The target is 5-carboxymethyl-2-hydroxymuconate isomerase from Rhodospirillales.

Target sequence: MPHLIIEYAAPLAEDINIQDLVEAVFTGAVQSGLFNTKAIKARAHACDNYWVGGTKQAFVHVEIKLLPGRNNDQKKDLTQRVFDQVSAHVKDDVAISVELNDLDANCYTKHS

Starting nanobody, numbered sequentially along the chain: EVQLVESGGGLVQAGGSLRLSCVASGIPISDFALAWYRQPPGNERDWVATIDGVGTNYADSVKGRFTVSRDNAKNTLYLQMNSLEPEDTATYYCWDDDDVIWGQGTLVTVSS

Every structure and every effect on binding described here comes from a computer model, and none has been measured.

The starting nanobody is the first template. Its A33 grazes target L34 and R70, T50 rests on target G69, N57 hydrogen-bonds to target G69, N71 and Q74, and D98 to target N36 and K110. What does A33D+T50I+N57L+D98G do?

Prediction: The design is far less likely to bind, by the model, and has no reliable placement. Removing the polar side chains at 57 and 98 could cost hydrogen bonds, but no single mutation can be blamed.

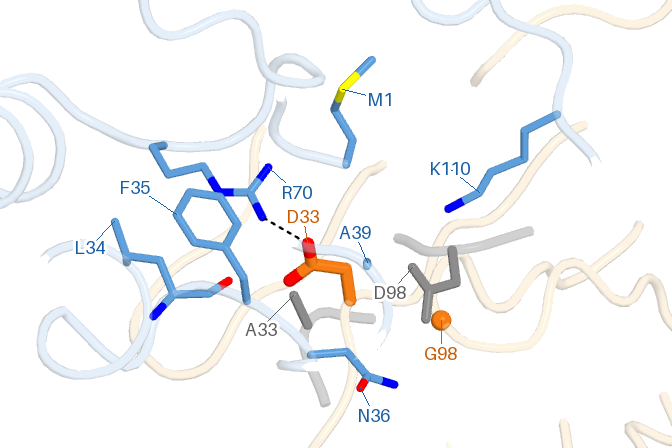
D98G and A33D near target L34, N36, R70 and K110, with old side chains gray, new ones orange and target residues blue. These views use one predicted model apiece and draw its polar contacts as dashes; a bond that most other predictions lack is treated as absent in the text.

The template's V100 lies against target Y108 and K110, while T50, N57 and D98 hold the contacts just described. How does T50S+N57Q+D98Y+V100P fare?

Prediction: It underperforms in silico, and its pose is uncertain. Proline may distort CDR3, or glutamine may overshoot the partners of N57, though these effects cannot be separated.

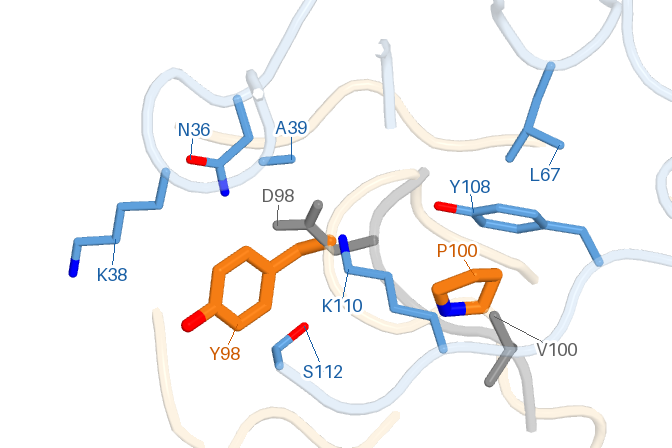
D98Y and V100P beside target N36, A39, Y108 and K110.

Binder N57, in CDR2, bonds to the backbone of target G69 and to target N71 and Q74. What happens with N57K alone?

Prediction: The mutation is predicted to impair binding severely, leaving no dependable pose. A short amide can both donate and accept hydrogen bonds. Lysine only donates, reaches farther and brings positive charge near target R70, so it probably fits this site poorly.

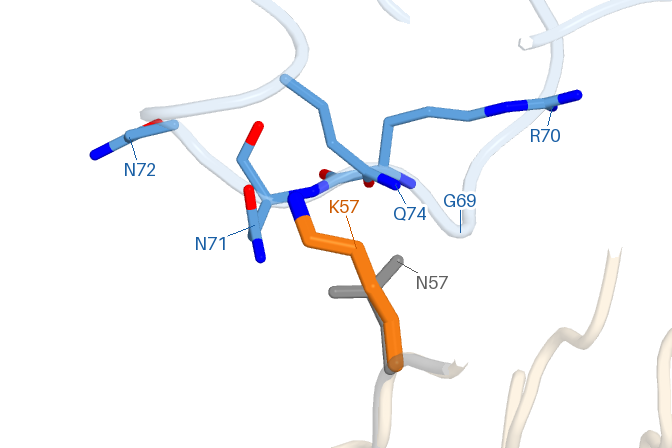
N57K overlaid on the template's pose, near target G69, R70, N71 and Q74.

Binder D97, in CDR3, forms a salt bridge with target R70. What is the effect of D97E?

Prediction: The design performs about as well as the template in silico and is not kept. E97 retains the bridge and reaches target L67, while binder D52 and G53 lose hydrogen bonds to target Q74 and G33. Gains and losses may cancel.

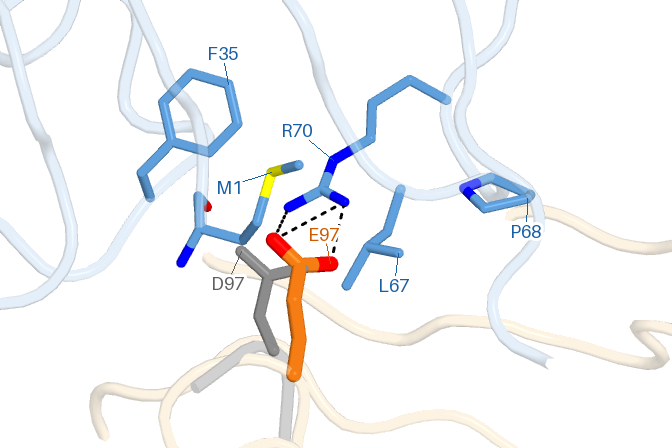
D97E with target L67, P68 and R70.

In CDR1, binder F32 leans on target N36 and A33 skims target L34 and R70. N57 and V100 sit as before. What follows from F32T+A33I+N57T+V100W?

Prediction: By the model, binding becomes much less likely, and no convincing complex emerges. Losing N57 or crowding target Y108 with tryptophan are plausible causes, neither tested alone here.

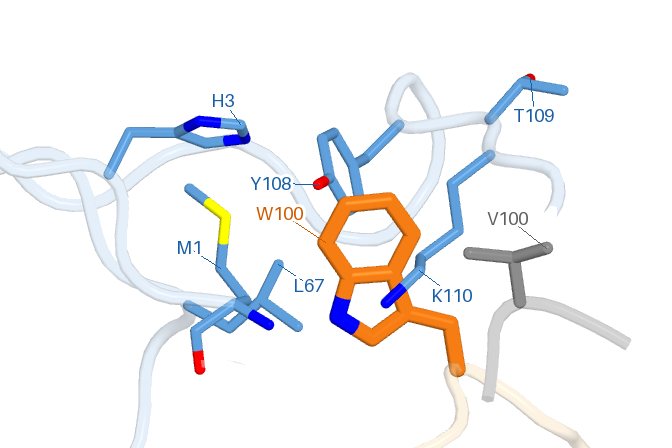
V100W overlaid on the template's pose, near target L67, Y108 and K110.

Binder V100, in CDR3, contacts target Y108 and K110. How does V100A compare with the template?

Prediction: It outperforms in silico and becomes the new template. Alanine still touches both residues. Binder D52 now lies against target R70 and W102 against target A105, although the D97 salt bridge and the hydrogen bonds from D52 and G53 are lost. A smaller side chain may let the loop settle more comfortably.

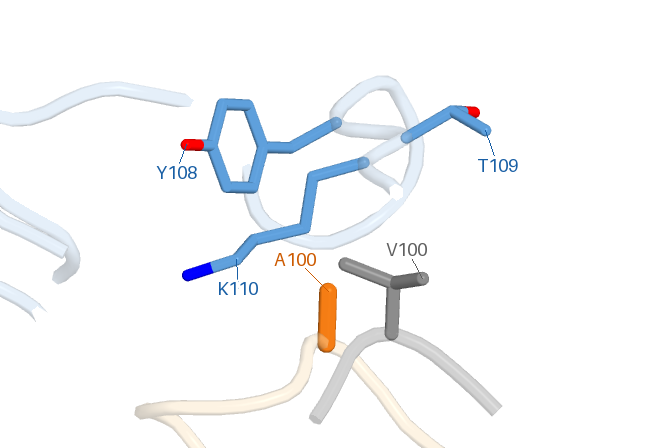
V100A beside target Y108, T109 and K110.

Binder D31 brushes target N36, A33 is at the edge of target L34 and R70, D99 grazes target K110 and S112, and A100 meets target Y108 and K110. What does D31Y+A33Y+D99Q+A100D do?

Prediction: These mutations are predicted to impair binding heavily, and the model cannot place the design with confidence. The tyrosines might crowd CDR1, or aspartate might sit badly against the ring of target Y108. The cause is unresolved.

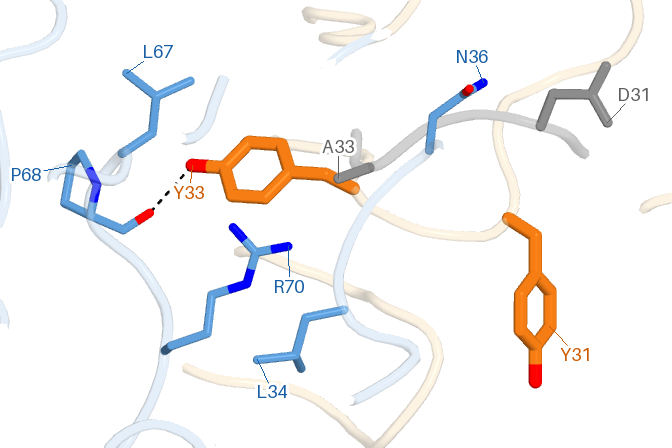
A33Y and D31Y near target L34, N36 and R70.

Binder P28 has no lasting target contact, F32 now only brushes target N36, A33 skims target L34 and R70, and D97 touches target L67. How does P28A+F32N+A33I+D97E fare?

Prediction: The design is more likely to bind, by the model, and all four mutations enter the template. I33 packs against target F35, and E97 bridges to target R70 while touching L67, as binder D52 loses its own bridge to R70. A28 and N32 contribute little contact. The nonpolar packing and the longer acid may both help, but this design cannot divide the credit.

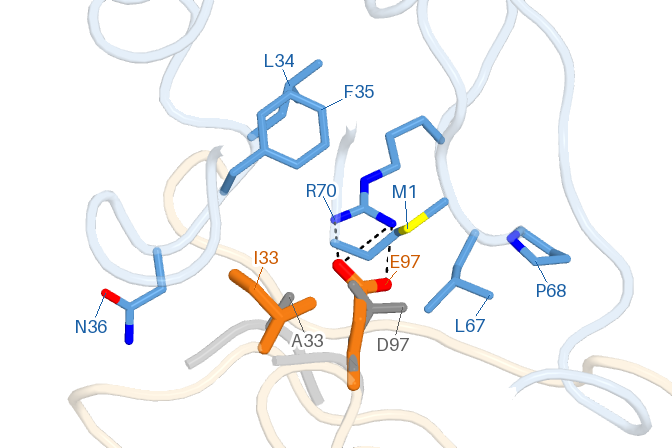
D97E and A33I with target F35, L67 and R70.

In this template, the D31 backbone bonds to target N36, I33 meets target F35, G53 grazes target G33, and E97 pairs with target R70. What comes of D31S+I33L+G53F+E97R?

Prediction: It underperforms badly in silico, with no trustworthy pose. Placing arginine opposite target R70 should turn attraction into repulsion, making E97R a natural suspect, though the other mutations may contribute.

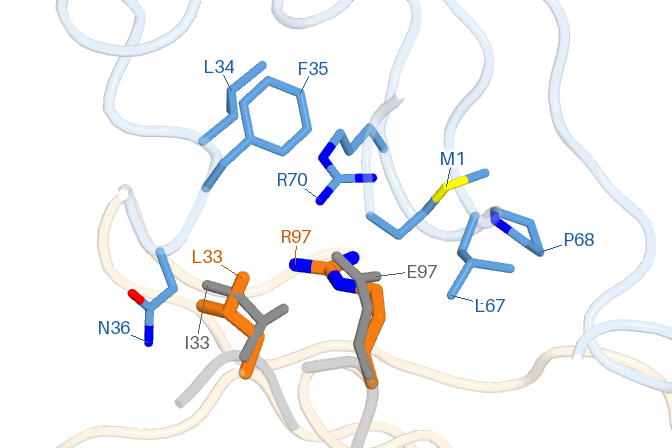
E97R and I33L near target F35, L67 and R70.

Binder I29, in CDR1, makes no consistent contact with the target. What does I29V change?

Prediction: The design is about as likely to bind, by the model, and the template stays. V29 also stays off the target, which probably explains the tolerance. Binder W95 loses contact with target Y108 at no evident cost.

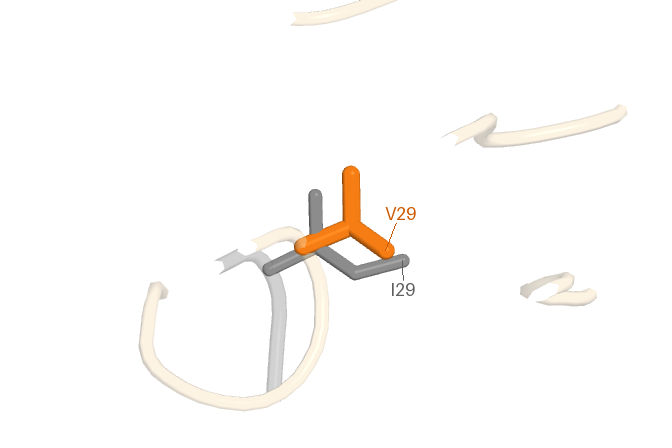
I29V, with no target residue close enough to show.

Binder E97 rests on target L67 and pairs with R70. What happens on going back to aspartate with E97D?

Prediction: The reversal is predicted to impair binding. D97 keeps both contacts, and binder W95 shifts from target Y108 to L67, so the contacts offer no clear explanation. Glutamate's reach may give better geometry in this template, although the same exchange made no difference in the starting nanobody.

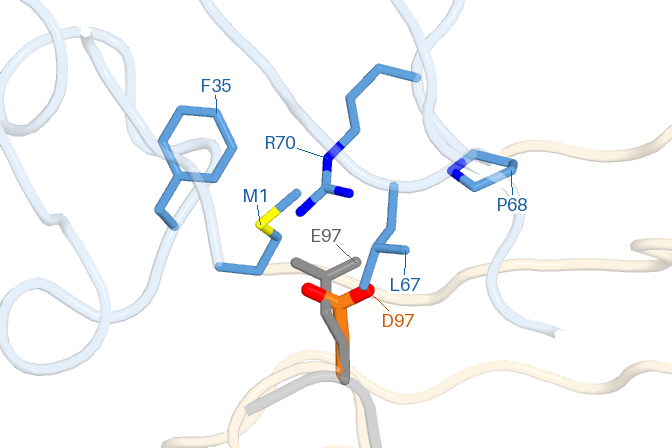
E97D with target L67, P68 and R70.

Binder G53, in CDR2, only just reaches target G33. How does G53S compare?

Prediction: It matches the template in silico and is not adopted. Serine makes the same glancing contact, suggesting room for a small side chain with little to gain.

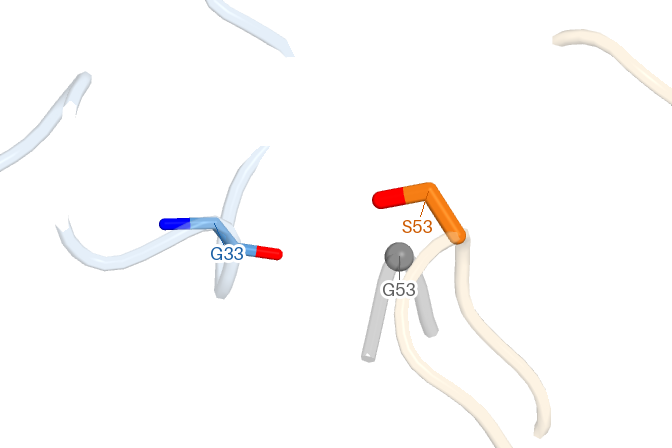
G53S beside target G33.

Binder N32 brushes target N36, W95 lies against target A105 and Y108, E97 engages target L67 and R70, and D99 skims target K110 and S112. What is the effect of N32Y+W95V+E97S+D99E?

Prediction: The design is far less likely to bind, by the model. Y32 gains a hydrogen bond to target K38 and E99 a salt bridge to target K110, but V95 loses steady contact and S97 has no bridge to target R70. The new contacts at the rim apparently cannot offset the losses at 95 and 97, though no mutation is isolated.

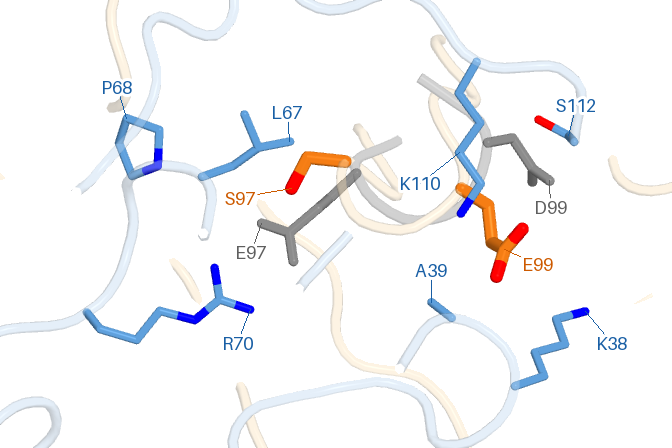
D99E and E97S near target K38, L67, R70 and K110.

Binder D98, in CDR3, sits against target N36 and makes a backbone hydrogen bond to target K110. What does D98Y do?

Prediction: It underperforms in silico. Tyrosine keeps those contacts and extends to target K38, A39 and S112, while binder W47 loses target P68. The wider coverage may not compensate for removing a negative charge near target K38 and K110.

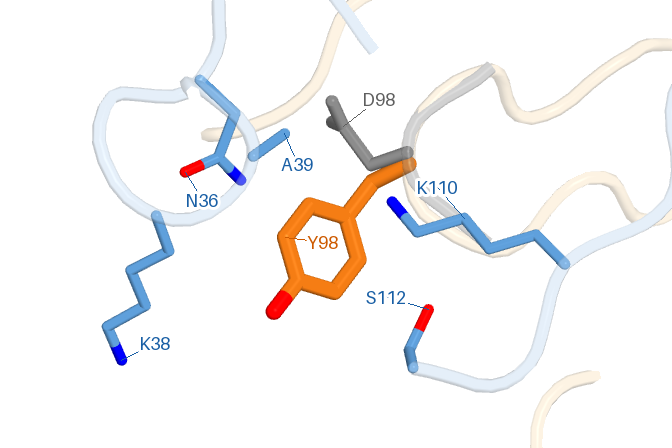
D98Y with target N36, K38, A39, K110 and S112.

Binder A100 nestles against target Y108 and K110. How does A100M fare?

Prediction: Methionine is predicted to impair binding sharply. It touches the same residues, so the contacts alone do not account for the drop. With alanine also ahead of valine, the likely explanation is that this site has little room.

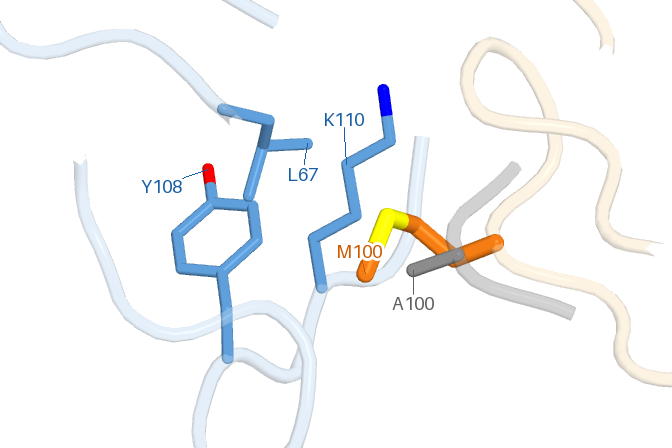
A100M beside target L67, Y108 and K110.

Binder D98 still contacts target N36 and, through its backbone, K110. What follows from D98N?

Prediction: Binding is much less likely, by the model. N98 keeps the backbone bond but no longer packs against target N36. Since asparagine is nearly the same size as aspartate and tyrosine also falls short, the negative charge probably matters.

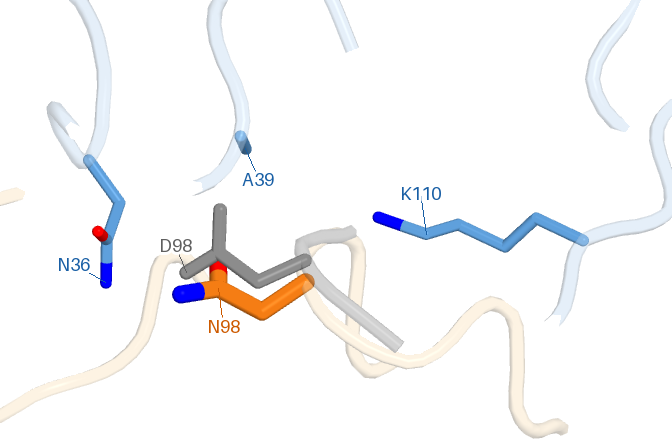
D98N near target N36, A39 and K110.

Binder D52, in CDR2, now makes only faint contact with target L34, R70 and Q74. What is the effect of D52F?

Prediction: The mutation is predicted to improve binding and joins the template. F52 packs against target R70, although binder N57 loses its hydrogen bond to target N71 and W95 its contact with target Y108. With E97 already pairing with the arginine, an aromatic ring may serve better than another acid, perhaps through a cation–π interaction.

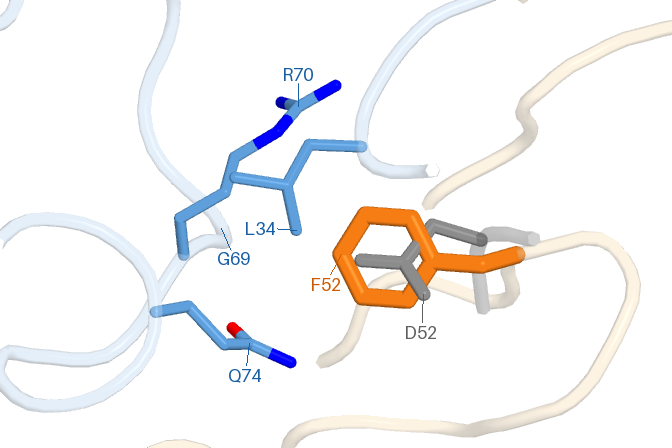
D52F with target L34, G69, R70 and Q74.

The best design overall carries P28A+F32N+A33I+D52F+D97E+V100A. It far outperforms the starting nanobody in silico, and its interface is modelled with confidence.

Final sequence: EVQLVESGGGLVQAGGSLRLSCVASGIAISDNILAWYRQPPGNERDWVATIFGVGTNYADSVKGRFTVSRDNAKNTLYLQMNSLEPEDTATYYCWDEDDAIWGQGTLVTVSS

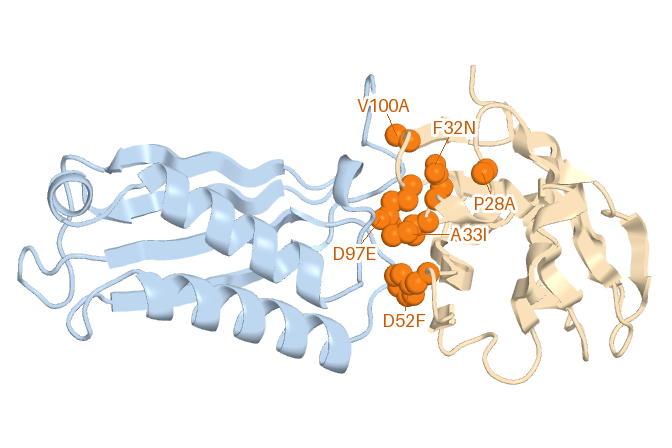
The final complex, with the target pale blue, the binder pale orange and side chains that differ from the start as orange spheres.

The predictions favor a binder that surrounds target R70 with an acid at 97, preferably glutamate in the improved background, and an aromatic ring at 52. They also favor asparagine at 57 for hydrogen bonds to target G69 and Q74, aspartate at 98 near target N36 and K110, and a small alanine at 100 against target Y108 and K110. Binder I33 on target F35 and W95 on target A105 supply nonpolar packing, though neither is tested alone. Framework residues Y37, R45, W47 and W102 add contacts with target P68, G69, A105 and N106.

Small changes at binder positions 29 and 53 appear neutral. The predictions argue against lysine at 57, loss of the charge at 98 and bulk at 100, and, less directly, against giving up W95 or the acid at 97.